Redesigning a minibinder against a putative transcriptional regulator from Listeriaceae

Target, a putative transcriptional regulator (possibly one domain of it): MQKRKIDFSCGADVTSSVIGGKWKLQILFRLMDKTIRFNEFRRLIPEITQRMLTLQLRELEEDGIVHREIYHQIPPKVEYSLTDLGESLIPLVRAMCDWGDINKNTIINNRTITKHTKEPSQL
Binder, the 66-residue starting minibinder: GPIKFTKKQKRAIEAYFAERWDDLDDERAEAEKAGDEGRARRVRRQLRAFYREIQASYAVMYPEEQ

Modelled complex:
């Protein structure tokens, strides 16, 4: 397993390293005030593969953001929840989600107009 | 002598069982929702077999709990 970065240039670099990428924000959003089993993540984020979800959760656990609890029972149960450090990220995650919700249509329109406004003429 | 598992090994085995169980149980639920009774019956059989496998493994890992 490759070692992850520890040579940060600034606070934004640290935050980017912890929550960056396609999936970690979505995982953190789903953990707001909840405890979630592995396969519930897969239902809530259907595009993620099992291998990728495993990697993302492991990295969040290593960073101290997510807690993994294994319940000793038959069948056994594994649940994920936020640590105190993970909870401290939630205001940031919420702000990012709110910005996205507010600006979704603008972003879609800008990307769609770029692709579809080059027709020569319309009558 | 008896087979011994470290605490770390036991946790890893339990996590594997939990994830595998959840995969099968999700497949059962999807088959039932879709009305695919053939698949649902096959998966229910797999769940029963896996439950027994888990029980047997726990008897080895936690002999004091039999």
């Amino acid at each position: 397993m490759q070692k992850r970065k520890i040579d940060f240039s600034c606070g934004a670099d640290v935050t980017s390293s912890v929550i960056g990428g396609k999936w970690k924000l979505q995982i953190l959003f789903r953990l707001m005030d909840k405890t979630i089993r592995f396969n519930e993540f897969r239902r809530l984020i259907p595009e993620i593969t099992q291998r990728m979800l495993t990697l993302q959760l492991r990295e969040l656990e290593e960073d101290g953001i997510v807690h993994r609890e294994i319940y000793h029972q038959i069948p056994p149960k594994v649940e994920y929840s936020l640590t105190d450090l993970g909870e401290s990220l939630i205001p940031l995650v919420r702000a990012m989600c709110d910005w996205g919700d507010i600006n979704k249509n603008t972003i879609i329109n800008n990307r769609t107009i770029t692709k579809h406004t080059k027709e020569p003429s319309q009558l | 002598g008896p087979i011994k598992f470290t605490k770390k090994q036991k946790r890893a085995i339990e996590a594997y069982f939990a994830e595998r169980w959840d995969d099968l149980d999700d497949e059962r639920a999807e088959a039932e929702k879709a009305g695919d009774e053939g698949r649902a019956r096959r998966v229910r059989r797999q769940l029963r077999a896996f439950y027994r496998e888990i029980q047997a493994s726990y008897a080895v890992m936690y002999p004091e709990e039999q």

The binder lays two helices and a tail loop on the target. The target's loop, H72 to P76, is rich in apolar surface, and the strand residues I70 and V78 add more. Beside them lies a positive patch of R37, R42 and R43. In the starting design, helix 1 of the binder sets W21 on P75, F17 on P76, and D22, D23 and D26 against the arginines. Helix 2 brings Y51, I54, Q55 and Y58 to I74 and its neighbours, while Y62 and E65 in the tail loop meet H72. All the structures here are computed models, and every gain or loss in binding is likewise a prediction, not a measurement.

The first variant is A18W. In helix 1 of the binder, A18 is a small side chain resting against the target's P76, K77 and V78. With tryptophan there, the variant is expected to be a far weaker binder, and the best design so far stays as it is. The model cannot place W18 reliably at the site, so there are no new contacts to read. The likely reason is size: a bulky ring replaces a methyl group where the helix already sits against the target.

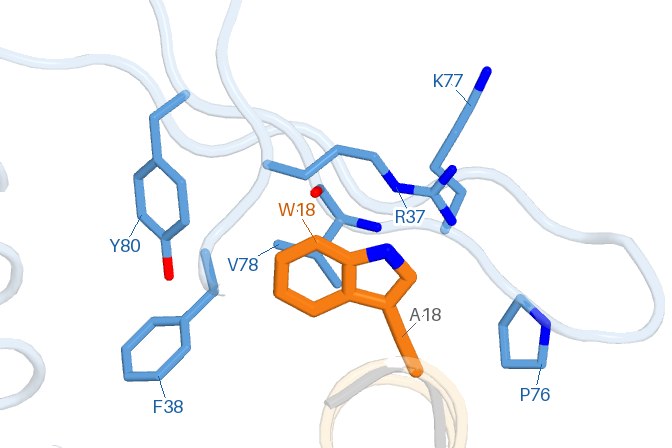
A18W laid onto the earlier design's pose, with the old side chain in gray, the new one in orange, and the target's R37, F38, P76, K77, V78 and Y80 in blue. Only one of the repeated predictions is pictured each time, with dashes for its possible hydrogen bonds; the text follows the consensus of the predictions, so the two can differ.

The next variant is Y58L, in helix 2. Y58 touches the target's H72, I74 and P76, and its side chain hydrogen-bonds to the backbone of Q73. The modelled interaction gets much weaker, and the replacement is dropped. Again the pose is too uncertain to give contacts for L58. Leucine is apolar but has neither an aromatic ring nor a hydroxyl, so it probably cannot do both of tyrosine's jobs.

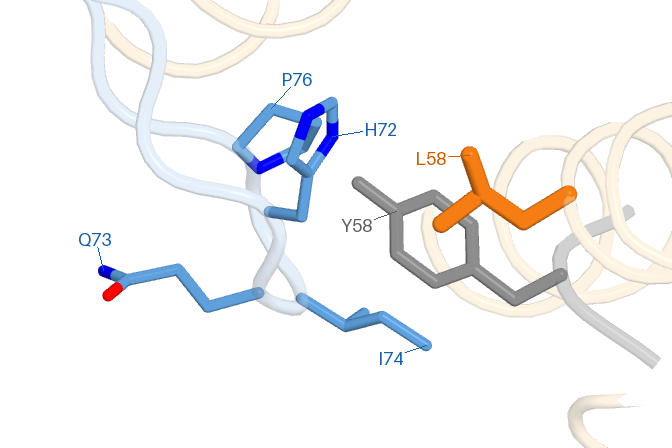
Y58L, shown with the target's H72, Q73, I74 and P76.

Two replacements now come together, W21L in helix 1 and Q55Y in helix 2. W21 covers the target's P75, and Q55 rests on I74. The pair is expected to bind far more weakly, so neither is kept. Neither new side chain has a dependable position in the model. Losing the broad aromatic surface over P75 may matter, but this variant cannot separate the two replacements.

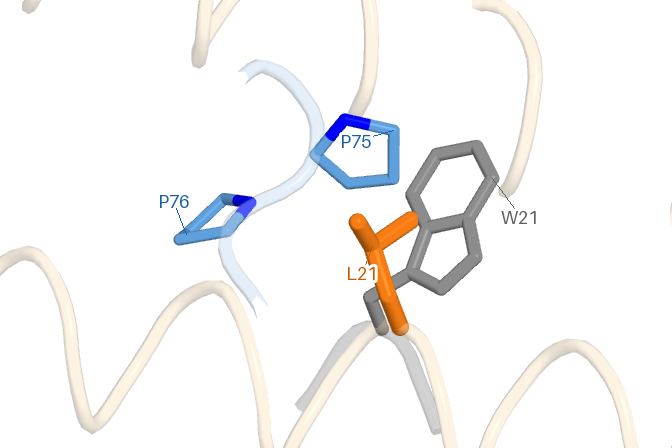
W21L laid onto the earlier design's pose, with the target's P75 and P76.

W21M tests position 21 alone, with W21 still on P75 beforehand. The prediction is a far weaker binder, and tryptophan stays. M21 has no trustworthy placement either. Methionine is apolar, so greasiness alone seems not to be enough here; an aromatic ring against a proline is a plausible need.

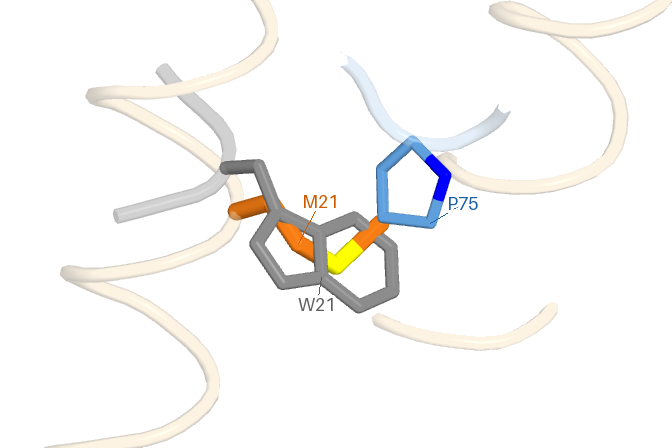
W21M, shown with the target's P75.

The next variant joins A15F and E19Y, both in helix 1. A15 has only slight contact with the target's R68 and V78, and E19 only slight contact with F38, N39 and Q50. This time the modelled interaction gets stronger, and both replacements are carried forward. F15 now lies against F38 and V78, while Y19 meets Q50 and hydrogen-bonds to it. The added aromatic surface may help, but the pair does not show which residue deserves the credit.

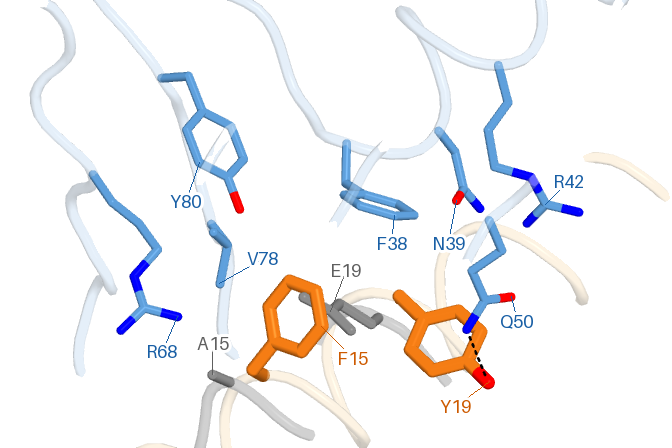
A15F and E19Y, shown with the target's F38, N39, R42, Q50, R68, V78 and Y80.

Y62F follows, in the binder's tail loop, where Y62 rests on the target's H72. It is expected to be a stronger binder, and F62 joins the best design so far. F62 still rests on H72, so the contacts alone do not explain the gain. Phenylalanine keeps the ring and removes a polar hydroxyl that had no recorded hydrogen bond to the target, which may be the advantage.

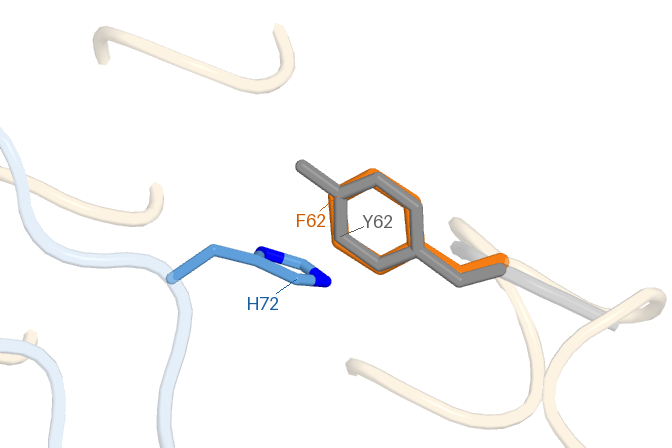
Y62F, shown with the target's H72.

Y58L is now tried again, on a background that carries F15, Y19 and F62. Y58 has the same contacts as before: H72, I74, P76 and the backbone of Q73. The replacement is again predicted to weaken binding greatly, and it is not kept. Here the pose can be read: L58 touches only I74, although the binder's E14 gains contact with P76. The lost hydrogen bond and the smaller apolar contact fit the result.

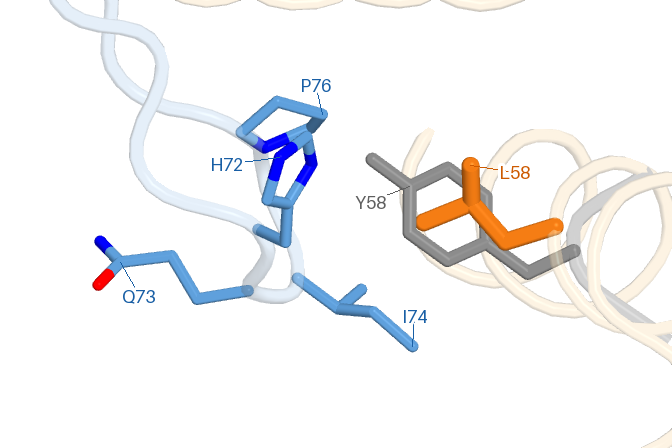
Y58L in the updated design, shown with the target's H72, Q73, I74 and P76.

R11V and E14K come next, together, near the start of helix 1. R11 lies along the target's I70; E14 also touches I70 and hydrogen-bonds to H72. The pair is expected to be a weaker binder, and the best design so far is unchanged. V11 and K14 both still touch I70, but the bond to H72 is gone and the binder's Y58 loses its contact with P76. Turning a negative residue positive near the target's R68 may also be unfavourable, though the two replacements cannot be judged apart.

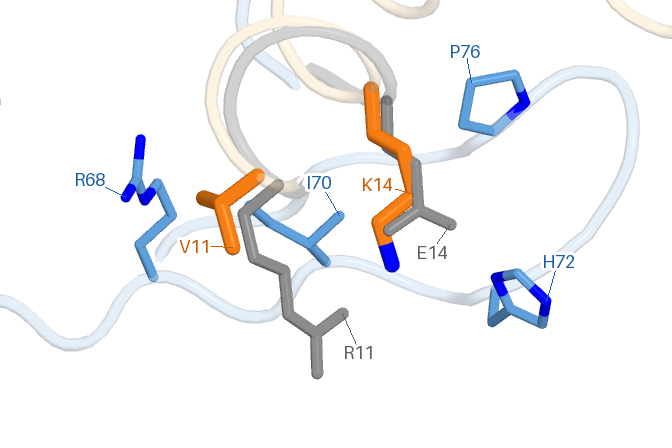
R11V and E14K, shown with the target's R68, I70, H72 and P76.

A18Y returns to the small residue against P76, K77 and V78. The modelled interaction becomes far weaker, and alanine remains. Y18 cannot be placed with confidence. Tyrosine brings a polar hydroxyl that tryptophan lacks, yet both large residues fare badly, which again points to size.

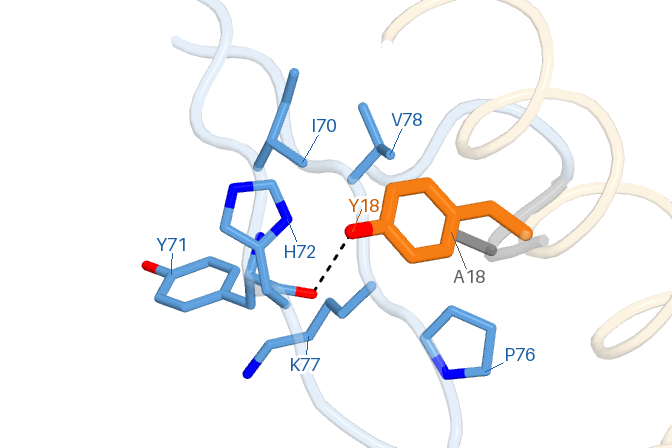
A18Y, shown with the target's I70, Y71, H72, P76, K77 and V78.

F15A puts alanine back at position 15 while Y19 stays. F15 has been lying against the target's F38 and V78. The variant is expected to be a stronger binder, and A15 is carried forward. A15 touches I70, and Y19 changes partners: it gives up Q50 and N39, contacts V78, and hydrogen-bonds to R68 and Y80. E14 no longer touches I70 but keeps its bond to H72. A smaller neighbour may leave Y19 freer to settle among these residues.

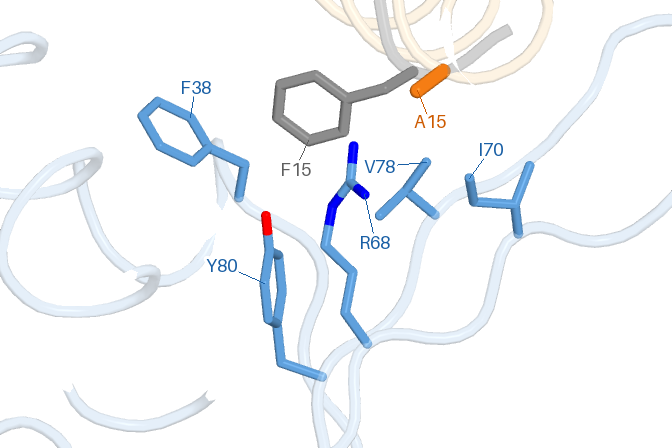
F15A, shown with the target's F38, R68, I70, V78 and Y80.

W21Y and Y58P are tried as a pair, one in each helix. W21 covers P75; Y58 holds H72, I74, P76 and the backbone of Q73. Binding is predicted to be far weaker, and both original residues stay. Neither new side chain has a reliable pose. Proline removes tyrosine's ring and hydroxyl and tends to disrupt a helix, so P58 is a likely culprit, but the share due to Y21 is unknown.

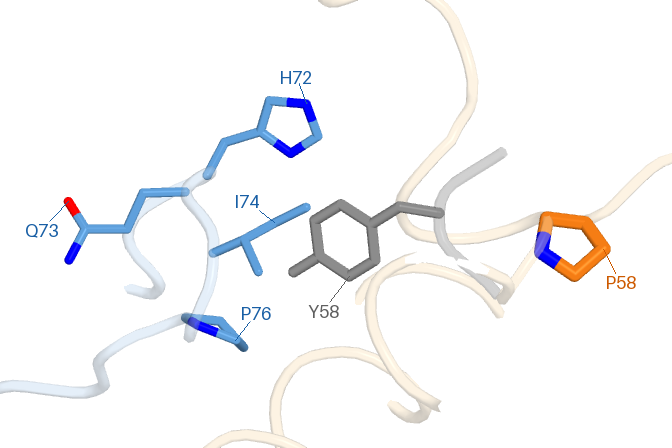
Y58P laid onto the earlier design's pose, with the target's H72, Q73, I74 and P76.

D23T moves to the charged side of helix 1. D23 hydrogen-bonds to the target's N39 and forms a salt bridge with R42. The modelled interaction gets weaker, so D23 stays. T23 keeps the bond to N39, but an uncharged side chain cannot form the salt bridge. Y19 also shifts back to Q50, losing its contacts with R68, V78 and Y80. The missing negative charge is the simplest explanation, though the shift of Y19 may contribute.

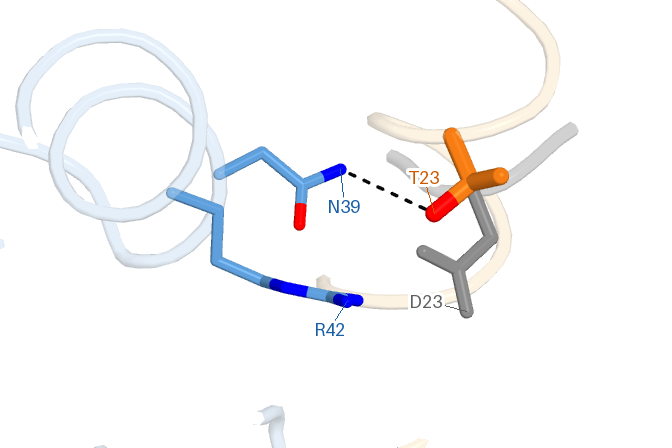
D23T, shown with the target's N39 and R42.

Y51R replaces an aromatic residue in helix 2 that lies against the target's I74 and P75. The predicted binding is about the same, and the best design so far keeps Y51. R51 still touches I74 and hydrogen-bonds to its backbone, but contact with P75 is lost, as is Y58's contact with P76. The new bond may offset the lost apolar contact.

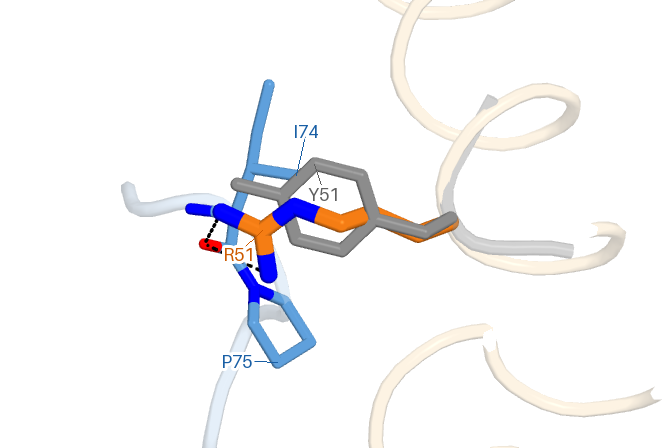
Y51R, shown with the target's I74 and P75.

Y58V tests a smaller apolar residue where Y58 meets H72, I74, P76 and the backbone of Q73. It is expected to be a much weaker binder, and tyrosine stays. V58 reaches only I74, while E14 picks up P76. As with leucine, the ring and the hydrogen bond are both missing, which probably costs more than E14's new contact returns.

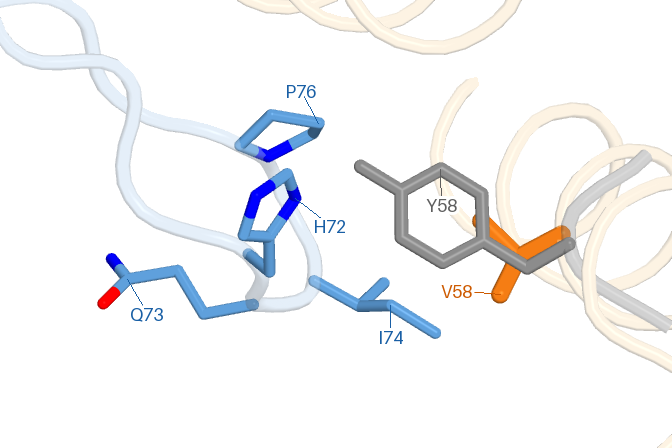
Y58V, shown with the target's H72, Q73, I74 and P76.

E14N replaces a negative residue with a neutral polar one. E14 hydrogen-bonds to the target's H72. The modelled interaction gets far weaker, and E14 is retained. N14 touches H72 without that bond, R11 now sits close to the like-charged R68, and Y51 and Y58 lose P75 and P76 respectively. W21 gains P76, and Y58 gains Q73. These changes do not clearly account for so large a drop.

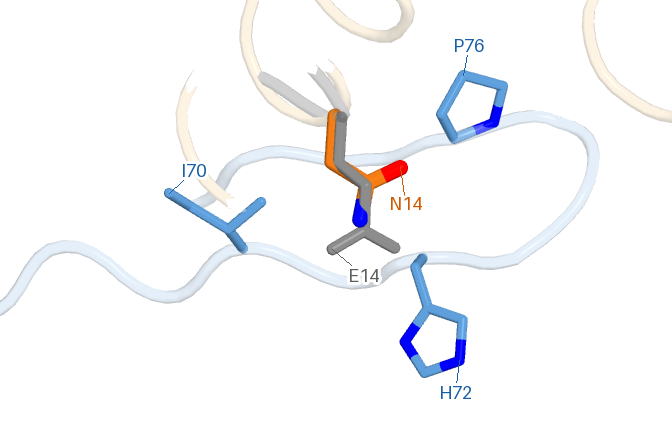
E14N, shown with the target's I70, H72 and P76.

E14V tries an apolar side chain in the same place, again giving up the bond to H72. This variant is predicted to bind about as well as the best design so far, which is left unchanged. V14 touches I70 and H72, and Y58 now hydrogen-bonds to the backbone of H72 and touches Q73. R11 again nears R68, and the contacts with P75 and P76 are lost just as in E14N, so those losses cannot by themselves explain asparagine's failure. Valine's apolar contact with I70 may compensate.

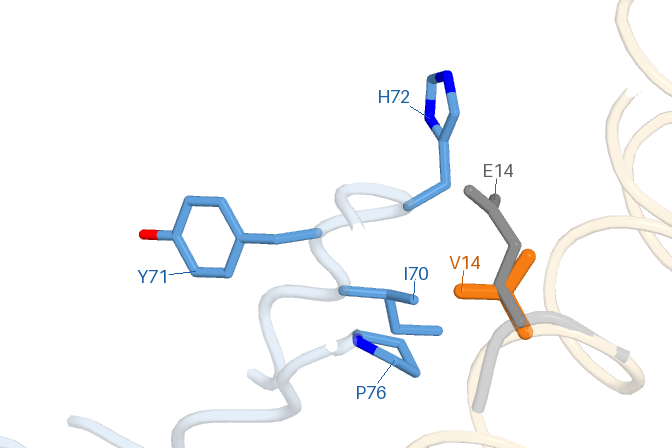
E14V, shown with the target's I70, Y71, H72 and P76.

The overall best is the design reached with F15A. It differs from the start by just E19Y and Y62F, since position 15 is alanine again, and it is expected to be a far stronger binder than the start.

Final design: GPIKFTKKQKRAIEAYFAYRWDDLDDERAEAEKAGDEGRARRVRRQLRAFYREIQASYAVMFPEEQ

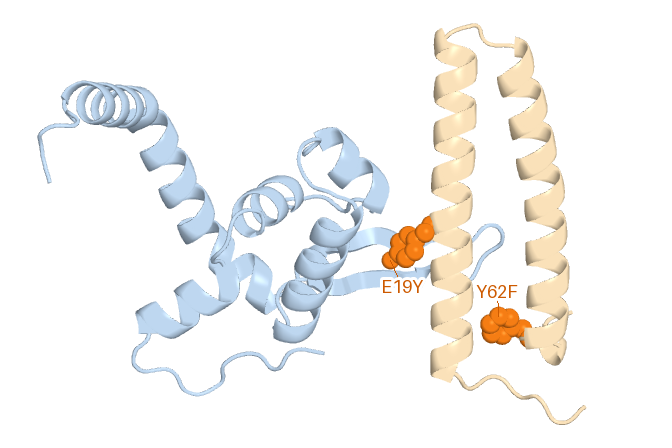
The whole final complex, with the target in pale blue, the binder in pale orange, and the side chains that differ from the start as orange spheres.

What does this target want from a binder? The predictions favor an aromatic residue that can also hydrogen-bond at position 58, facing H72 to P76: leucine and valine both fail there, and proline fails in a pair. They favor tryptophan at 21 over P75; methionine fails alone, while leucine and tyrosine were tried only in pairs. Position 18 needs a small side chain, and large aromatics should be avoided. Tyrosine at 19 looks valuable beside alanine at 15, where it reaches F38, R68, V78 and Y80, although E19Y was never tested by itself. Phenylalanine suits 62, against H72. Facing the arginines, a negative residue at 23 is favored over a neutral one, and D22 and D26 make similar salt bridges but were not varied. Position 51 tolerates tyrosine or arginine. Position 14 accepts glutamate or valine but not asparagine, and lysine there is doubtful, having been tried only alongside R11V.